Tuning a minibinder against a MobA/VirD2-like nuclease domain

The starting design is a helical minibinder of 63 residues, set with its first and fourth helices against a MobA/VirD2-like nuclease domain-containing protein from Eubacteriales. All structures and binding effects described here are computed, and none has been measured.

The target, possibly one domain of the full protein: MAITKIHPIKSTLNLAIDYIVNGDKTDEQLLVSTHKCHQSTAHTQFLRTRVEAGTKGTVLARHLIQYFLPGETTPETAHRIGLELCKKILKDEYEFVLSTHIDKGHIHNHIIFNNVNMVTRKCYQSNKKSYHKIRYQSDKLCKEN

The starting binder: DEAEHQRKVRRAAFRVMAAFFDGEDPADPEVLRYVSLEEFARMDEEGFDDAMTRIVRRIRRLL

Along the binder's helix 1, A13, F14 and M17 gather around target L15, while F14, M17, A18 and F21 lie against target Y19. Binder F21 also reaches target H7, H63, I65 and H110, and its neighbour D22 hydrogen-bonds to target Y19, H101, H108 and H110. On helix 4, binder D49 hydrogen-bonds to the target loop from K10 to T12, and binder D50 forms a salt bridge with target K10.

Each mutant carries one or more replacements in the binder. It is built from, and compared with, the best design so far, called the incumbent.

1. Predicted affinity for the target falls steeply after R10W, with the starting design as reference. The arginine, on helix 1, only grazes target D18 and N22, yet with tryptophan there the binder cannot be placed reliably. So little contact is at stake that the likelier problem is fitting a large, rigid ring at this edge of the interface.

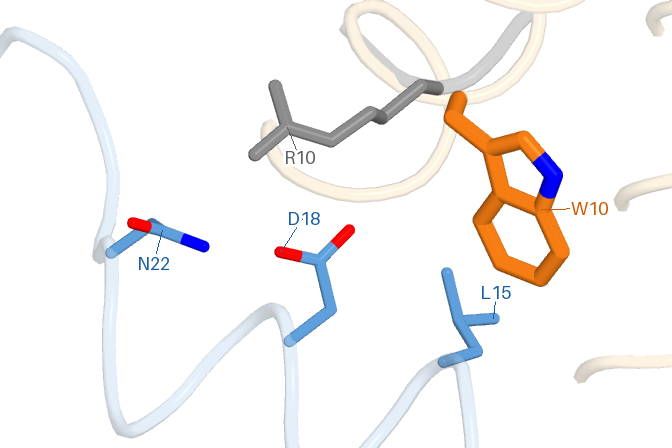
R10W laid onto the earlier design's pose, with the old side chain in gray, the new one in orange, and target L15, D18 and N22 in blue. The close-ups each come from a single predicted structure, whose polar contacts are dashed; the text counts only contacts that most of the models share.

2. With F14M/R15E, modelled binding suffers badly. Both positions are on helix 1, where F14 rests against target L15, D18 and Y19 and R15 has no lasting partner. The mutant has no dependable bound arrangement. Losing the ring could be responsible, as could reversing the charge next door, and the pair does not separate the two.

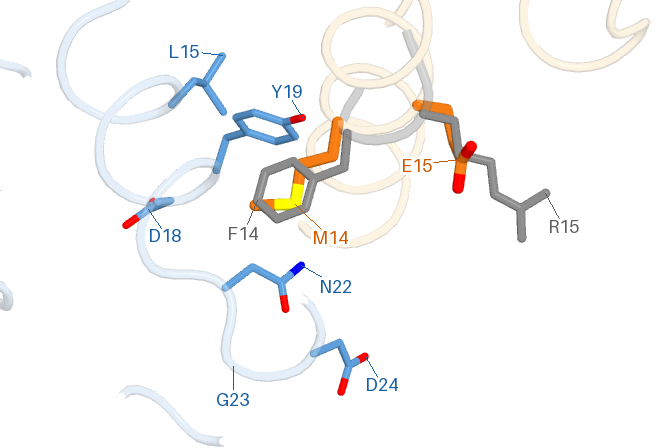
F14M/R15E, shown with target L15, D18, Y19 and N22 to D24.

3. There is reason to expect that F14H makes binding much stronger. Histidine keeps the phenylalanine's contacts with target D18 and Y19, gives up the one with target L15, and adds a hydrogen bond to target D18. A smaller, polar ring plausibly suits a stretch of target helix that mixes acidic and hydrophobic groups. This mutant becomes the incumbent.

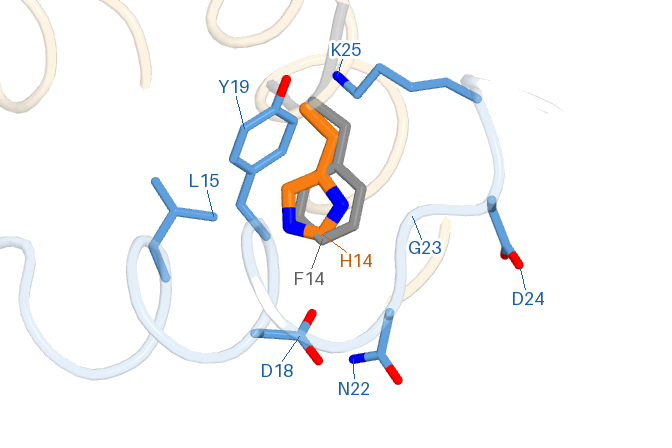
F14H among target residues including L15, D18 and Y19.

4. Next comes R11L, which leaves predicted binding about where it was. Neither arginine nor leucine at this helix 1 position holds on to the target. Nearby, binder H14 trades its hydrogen bond to target D18 for contact with target L15, a hint that this particular bond is dispensable. The incumbent keeps R11.

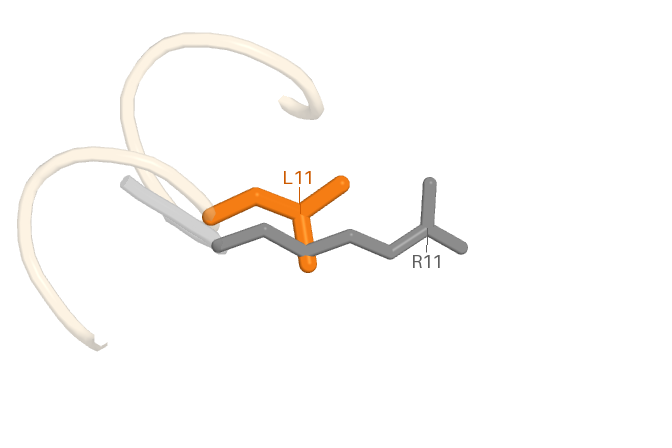
R11L, with no target residue near enough to draw.

5. In a word, the forecast for D49P is worse. On helix 4, the aspartate hydrogen-bonds to the backbone of target K10, S11 and T12 and to the side chains of the last two. Proline sits against target P8 and K10 but makes none of those bonds. Contacts around target L15 also shift, with binder R10, H14 and V56 gaining them and A13 losing its own, which apparently fails to compensate.

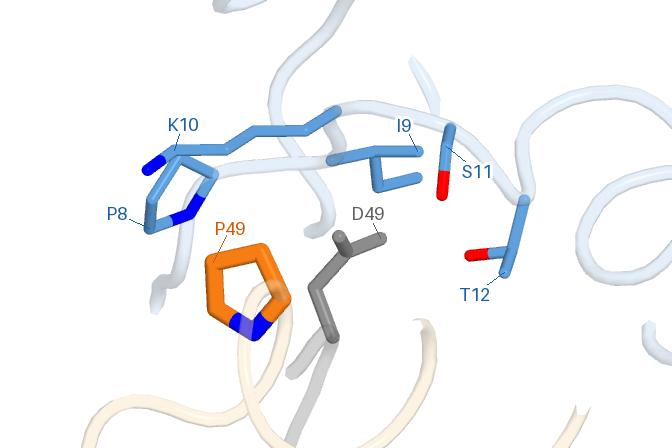
D49P beside target P8, I9, K10, S11 and T12.

6. Relative to the incumbent, computed affinity is roughly maintained after M52I. Methionine on helix 4 touches target T12 and L15, while the shorter, branched isoleucine reaches only T12. Binder H14 again swaps its bond to target D18 for contact with target L15, and binder D49 stops nestling against target T12. The interface seems to absorb these adjustments, but the replacement is not kept.

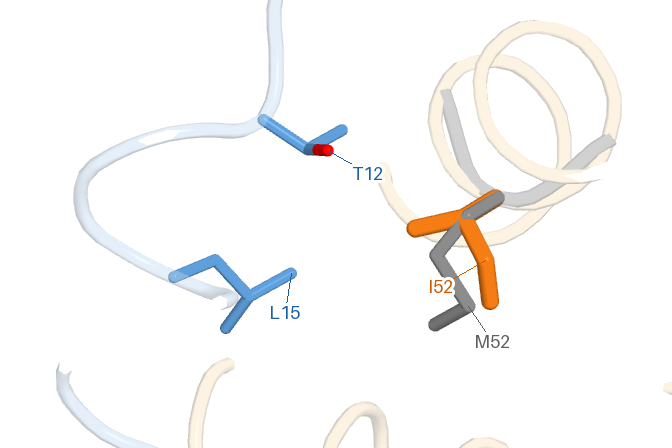
M52I with target T12 and L15.

7. As for H14Y, binding is predicted to suffer severely. Histidine lies against target D18 and Y19 and hydrogen-bonds to the former, whereas the tyrosine mutant finds no convincing placement. Tyrosine also offers a ring and a hydrogen-bonding group, so those features alone are not enough. Its extra length may be more than the site can take.

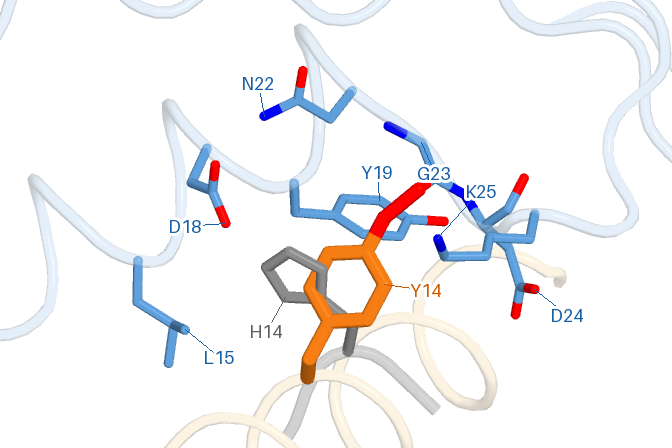
H14Y among target residues including L15, D18 and Y19.

8. M17R can be expected to make binding far weaker. The methionine on helix 1 covers target L15, A16 and Y19, a largely hydrophobic patch, and with arginine no trustworthy complex emerges. Both side chains are long and flexible, so the probable cost is burying a charged group that would otherwise be surrounded by water.

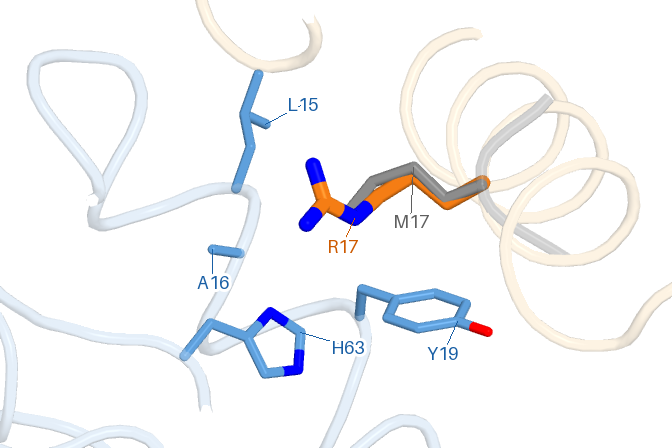
M17R facing target L15, A16, Y19 and H63.

9. Here the replacement is D49T, and modelled binding is greatly diminished. The incumbent's aspartate is bonded along the target's K10 to T12 loop, but the threonine mutant cannot be positioned with any certainty. A neutral hydroxyl on a branched side chain is presumably a poor substitute for a carboxylate, which can accept several hydrogen bonds at once.

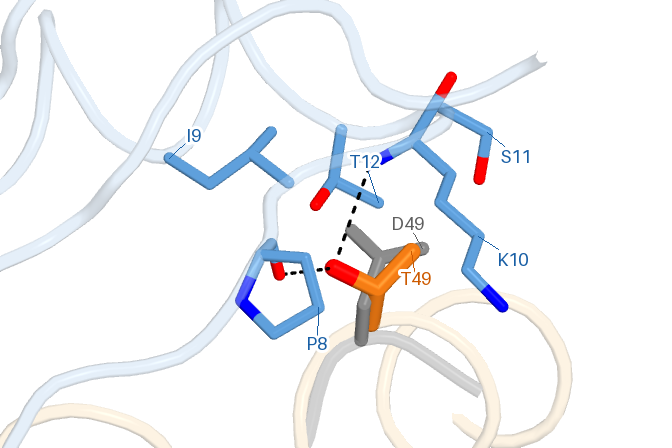
D49T alongside target residues P8 to T12.

10. If I had to sum up the prediction for D49Q, it would be much worse. Glutamine touches target P8 and I9 and still bonds to the backbone of target K10, but the bonds to target S11 and T12 are gone. Binder F48 also loses target H7, while binder R10 picks up target D18. Together with proline and threonine, this suggests that the loop favors aspartate's particular reach and charge.

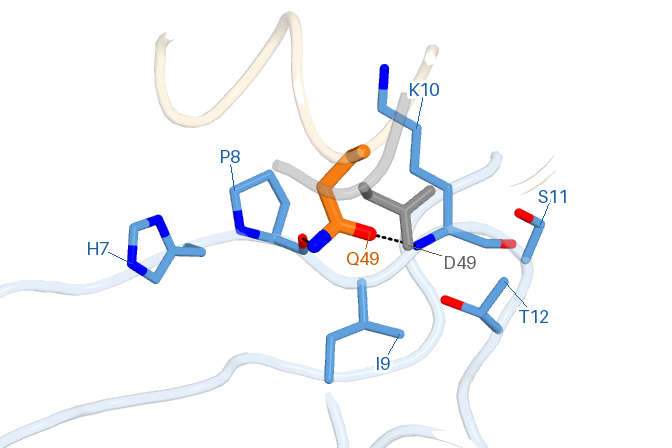
D49Q alongside target residues H7 to T12.

11. Following A13L, predicted affinity drops far below the incumbent's. The alanine on helix 1 meets target L15 directly, and the leucine mutant has no well-defined binding position. A larger hydrophobic group might look like a natural partner for a leucine, but a methyl may already fill the space between these helices.

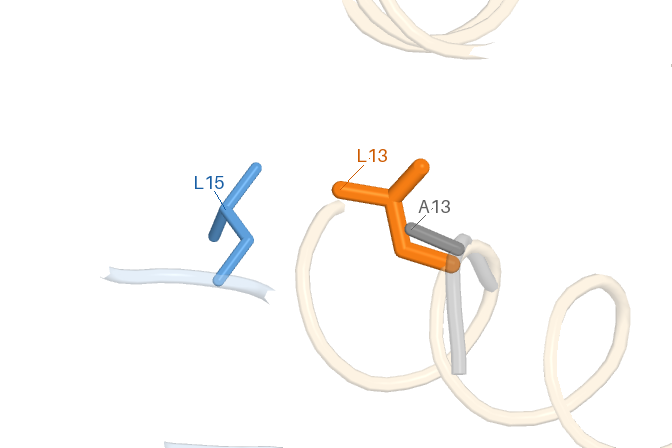
A13L opposite target L15.

12. In the case of A13F, computed binding suffers heavily. Phenylalanine still touches target L15, but binder M17 loses that contact, binder D22 loses its bond to target H108, and binder D49 its bond to the backbone of target S11. New contacts, including a salt bridge from binder D44 to target K5, do not rescue it. Bulk at this position appears to push the wider interface out of alignment.

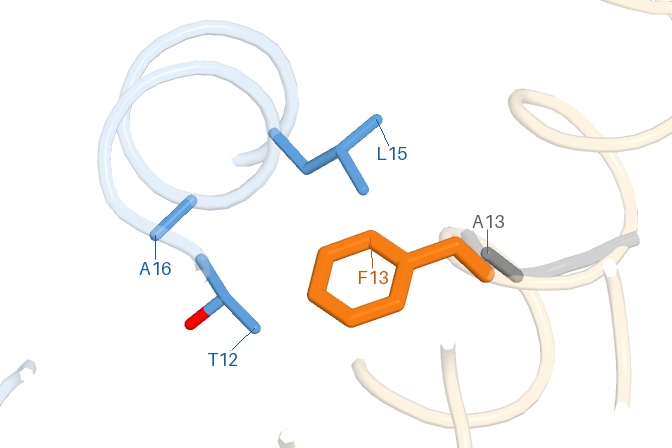
A13F with target T12, L15 and A16.

13. The expectation for R15W is weaker binding. Arginine at this helix 1 position makes no consistent contact, whereas tryptophan leans against target K25. The contacts do not explain the decline, though they do show that adding one need not help.

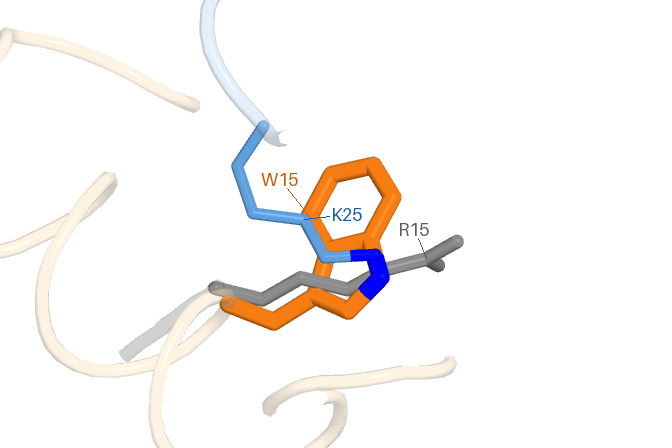
R15W next to target K25.

14. Now consider F20Y, which enhances predicted binding. The phenylalanine on helix 1 has no regular partner, and tyrosine only brushes target Y67. Elsewhere, binder F21 gains contact with target Y19, binder H14 exchanges its bond to target D18 for contact with target L15, and binder D22 comes near the similarly charged target D103. The benefit may come from a subtle reseating of the helix more than from the hydroxyl's own contact. F20Y joins F14H in the incumbent.

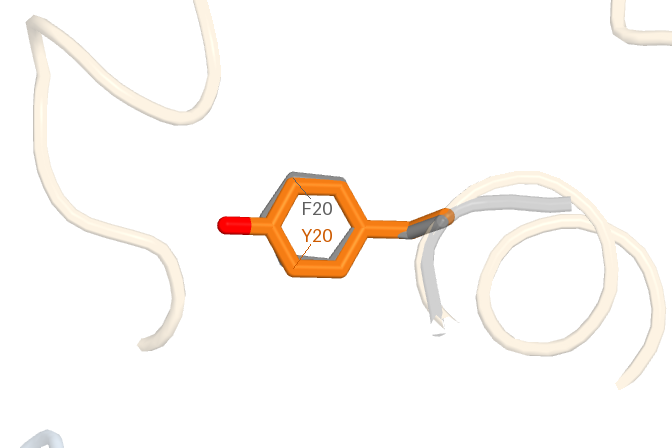
F20Y, with no target residue within drawing distance.

15. Put briefly, the predicted verdict on H14D is far worse. In the current incumbent, histidine lies against target L15, D18 and Y19 and hydrogen-bonds to the backbone of target L15 and Y19. Aspartate retains only the packing against target Y19. Binder M17 also loses target A16, though binder R10 gains target D18. Removing the ring and placing a negative charge near target D18 probably both hurt.

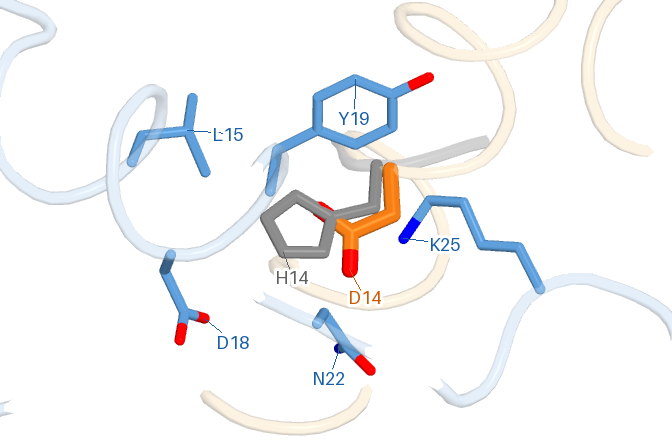
H14D with target L15, D18, Y19, N22 and K25.

16. Modelled affinity rises above the incumbent's with L32A/L62R. Neither position, on helices 2 and 4 respectively, has a steady hold on the target before or after, but binder M52 gains contact with target T12 and L15. The effect looks indirect, perhaps a change in how the binder's helices settle together. Neither replacement can be credited alone, and both are carried forward.

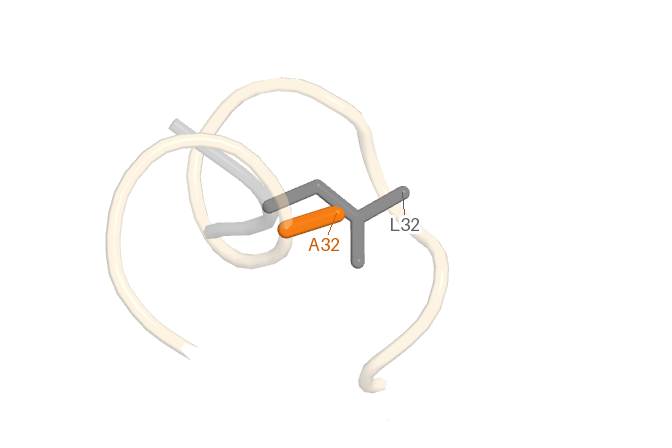
L32A, with no target residue close enough to appear.

17. On the matter of R10Y, predicted binding is essentially unaffected. Arginine skims target L15 and D18, while tyrosine rests against both and also touches and hydrogen-bonds to target N14. Meanwhile binder H14 lets go of target L15 and bonds to target D18, and binder M52 loses target T12, so gains and losses may cancel. The position evidently tolerates a ring smaller than tryptophan's, but the incumbent stands.

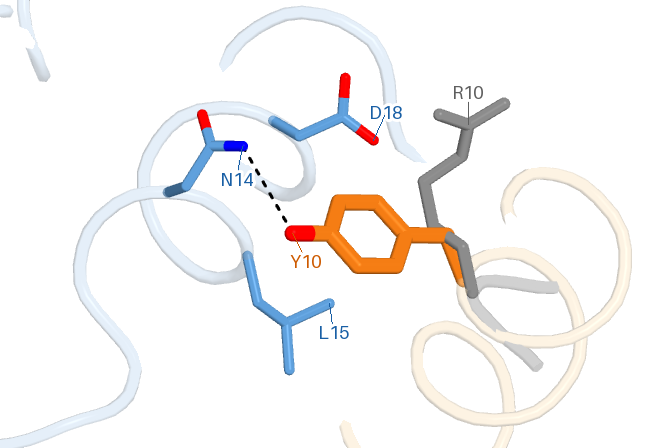
R10Y with target N14, L15 and D18.

18. There are grounds to expect that F21M weakens binding. Methionine at this helix 1 position keeps the contacts with target Y19, H63, I65 and H110, along with the backbone's hydrogen bond to target Y67, but no longer reaches target H7. Contacts also shift at binder H14, D22 and M52. A broad, rigid ring probably fills this pocket better than a flexible chain, and F21 stays.

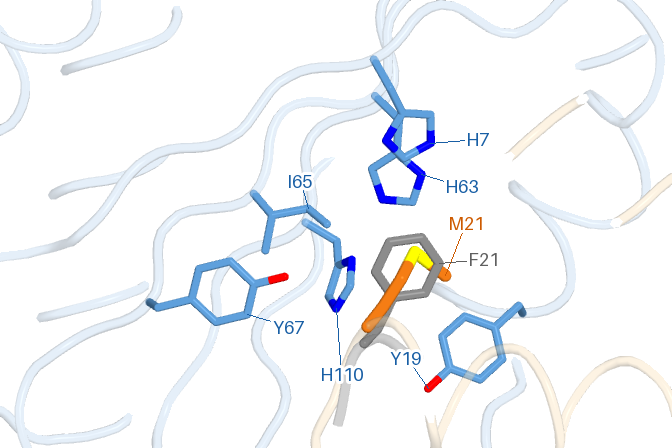
F21M surrounded by target H7, Y19, H63, I65, Y67 and H110.

The best design overall carries F14H/F20Y/L32A/L62R. It is predicted to bind far better than the starting design, and its interface is modelled with confidence.

Its sequence: DEAEHQRKVRRAAHRVMAAYFDGEDPADPEVARYVSLEEFARMDEEGFDDAMTRIVRRIRRRL

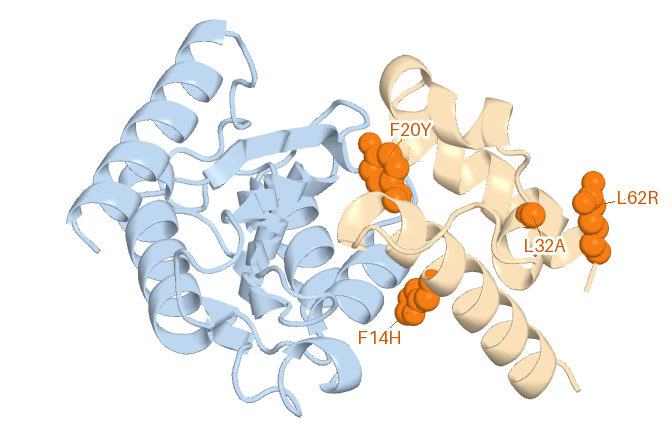
The whole final complex, with the target in pale blue, the binder in pale orange, and the side chains that differ from the start as orange spheres.

So what does this target want from a binder? On helix 1, the predictions favor a close fit around target L15 and Y19: a small alanine at binder position 13, a compact polar histidine at 14, an uncharged, hydrophobic methionine at 17, and a phenylalanine at 21 that reaches the target's strands. Tyrosine is preferred to phenylalanine at binder position 20, although it hardly meets the target. Binder D22 adds hydrogen bonds to target Y19, H101 and H108 and, like binder E24, a salt bridge to target K25, but neither position is tested by a replacement.

On helix 4, the predictions favor aspartate at position 49 to hold the target's K10 to T12 loop. Binder F48, D50 and M52 make the surrounding contacts, and position 52 also accepts isoleucine. Away from the interface, the binder's A32 and R62 are favored as a pair.

In the binder, the predictions argue against bulk at 13, tyrosine or aspartate at 14, arginine at 17, methionine at 21, tryptophan at 10 or 15, and proline, threonine or glutamine at 49.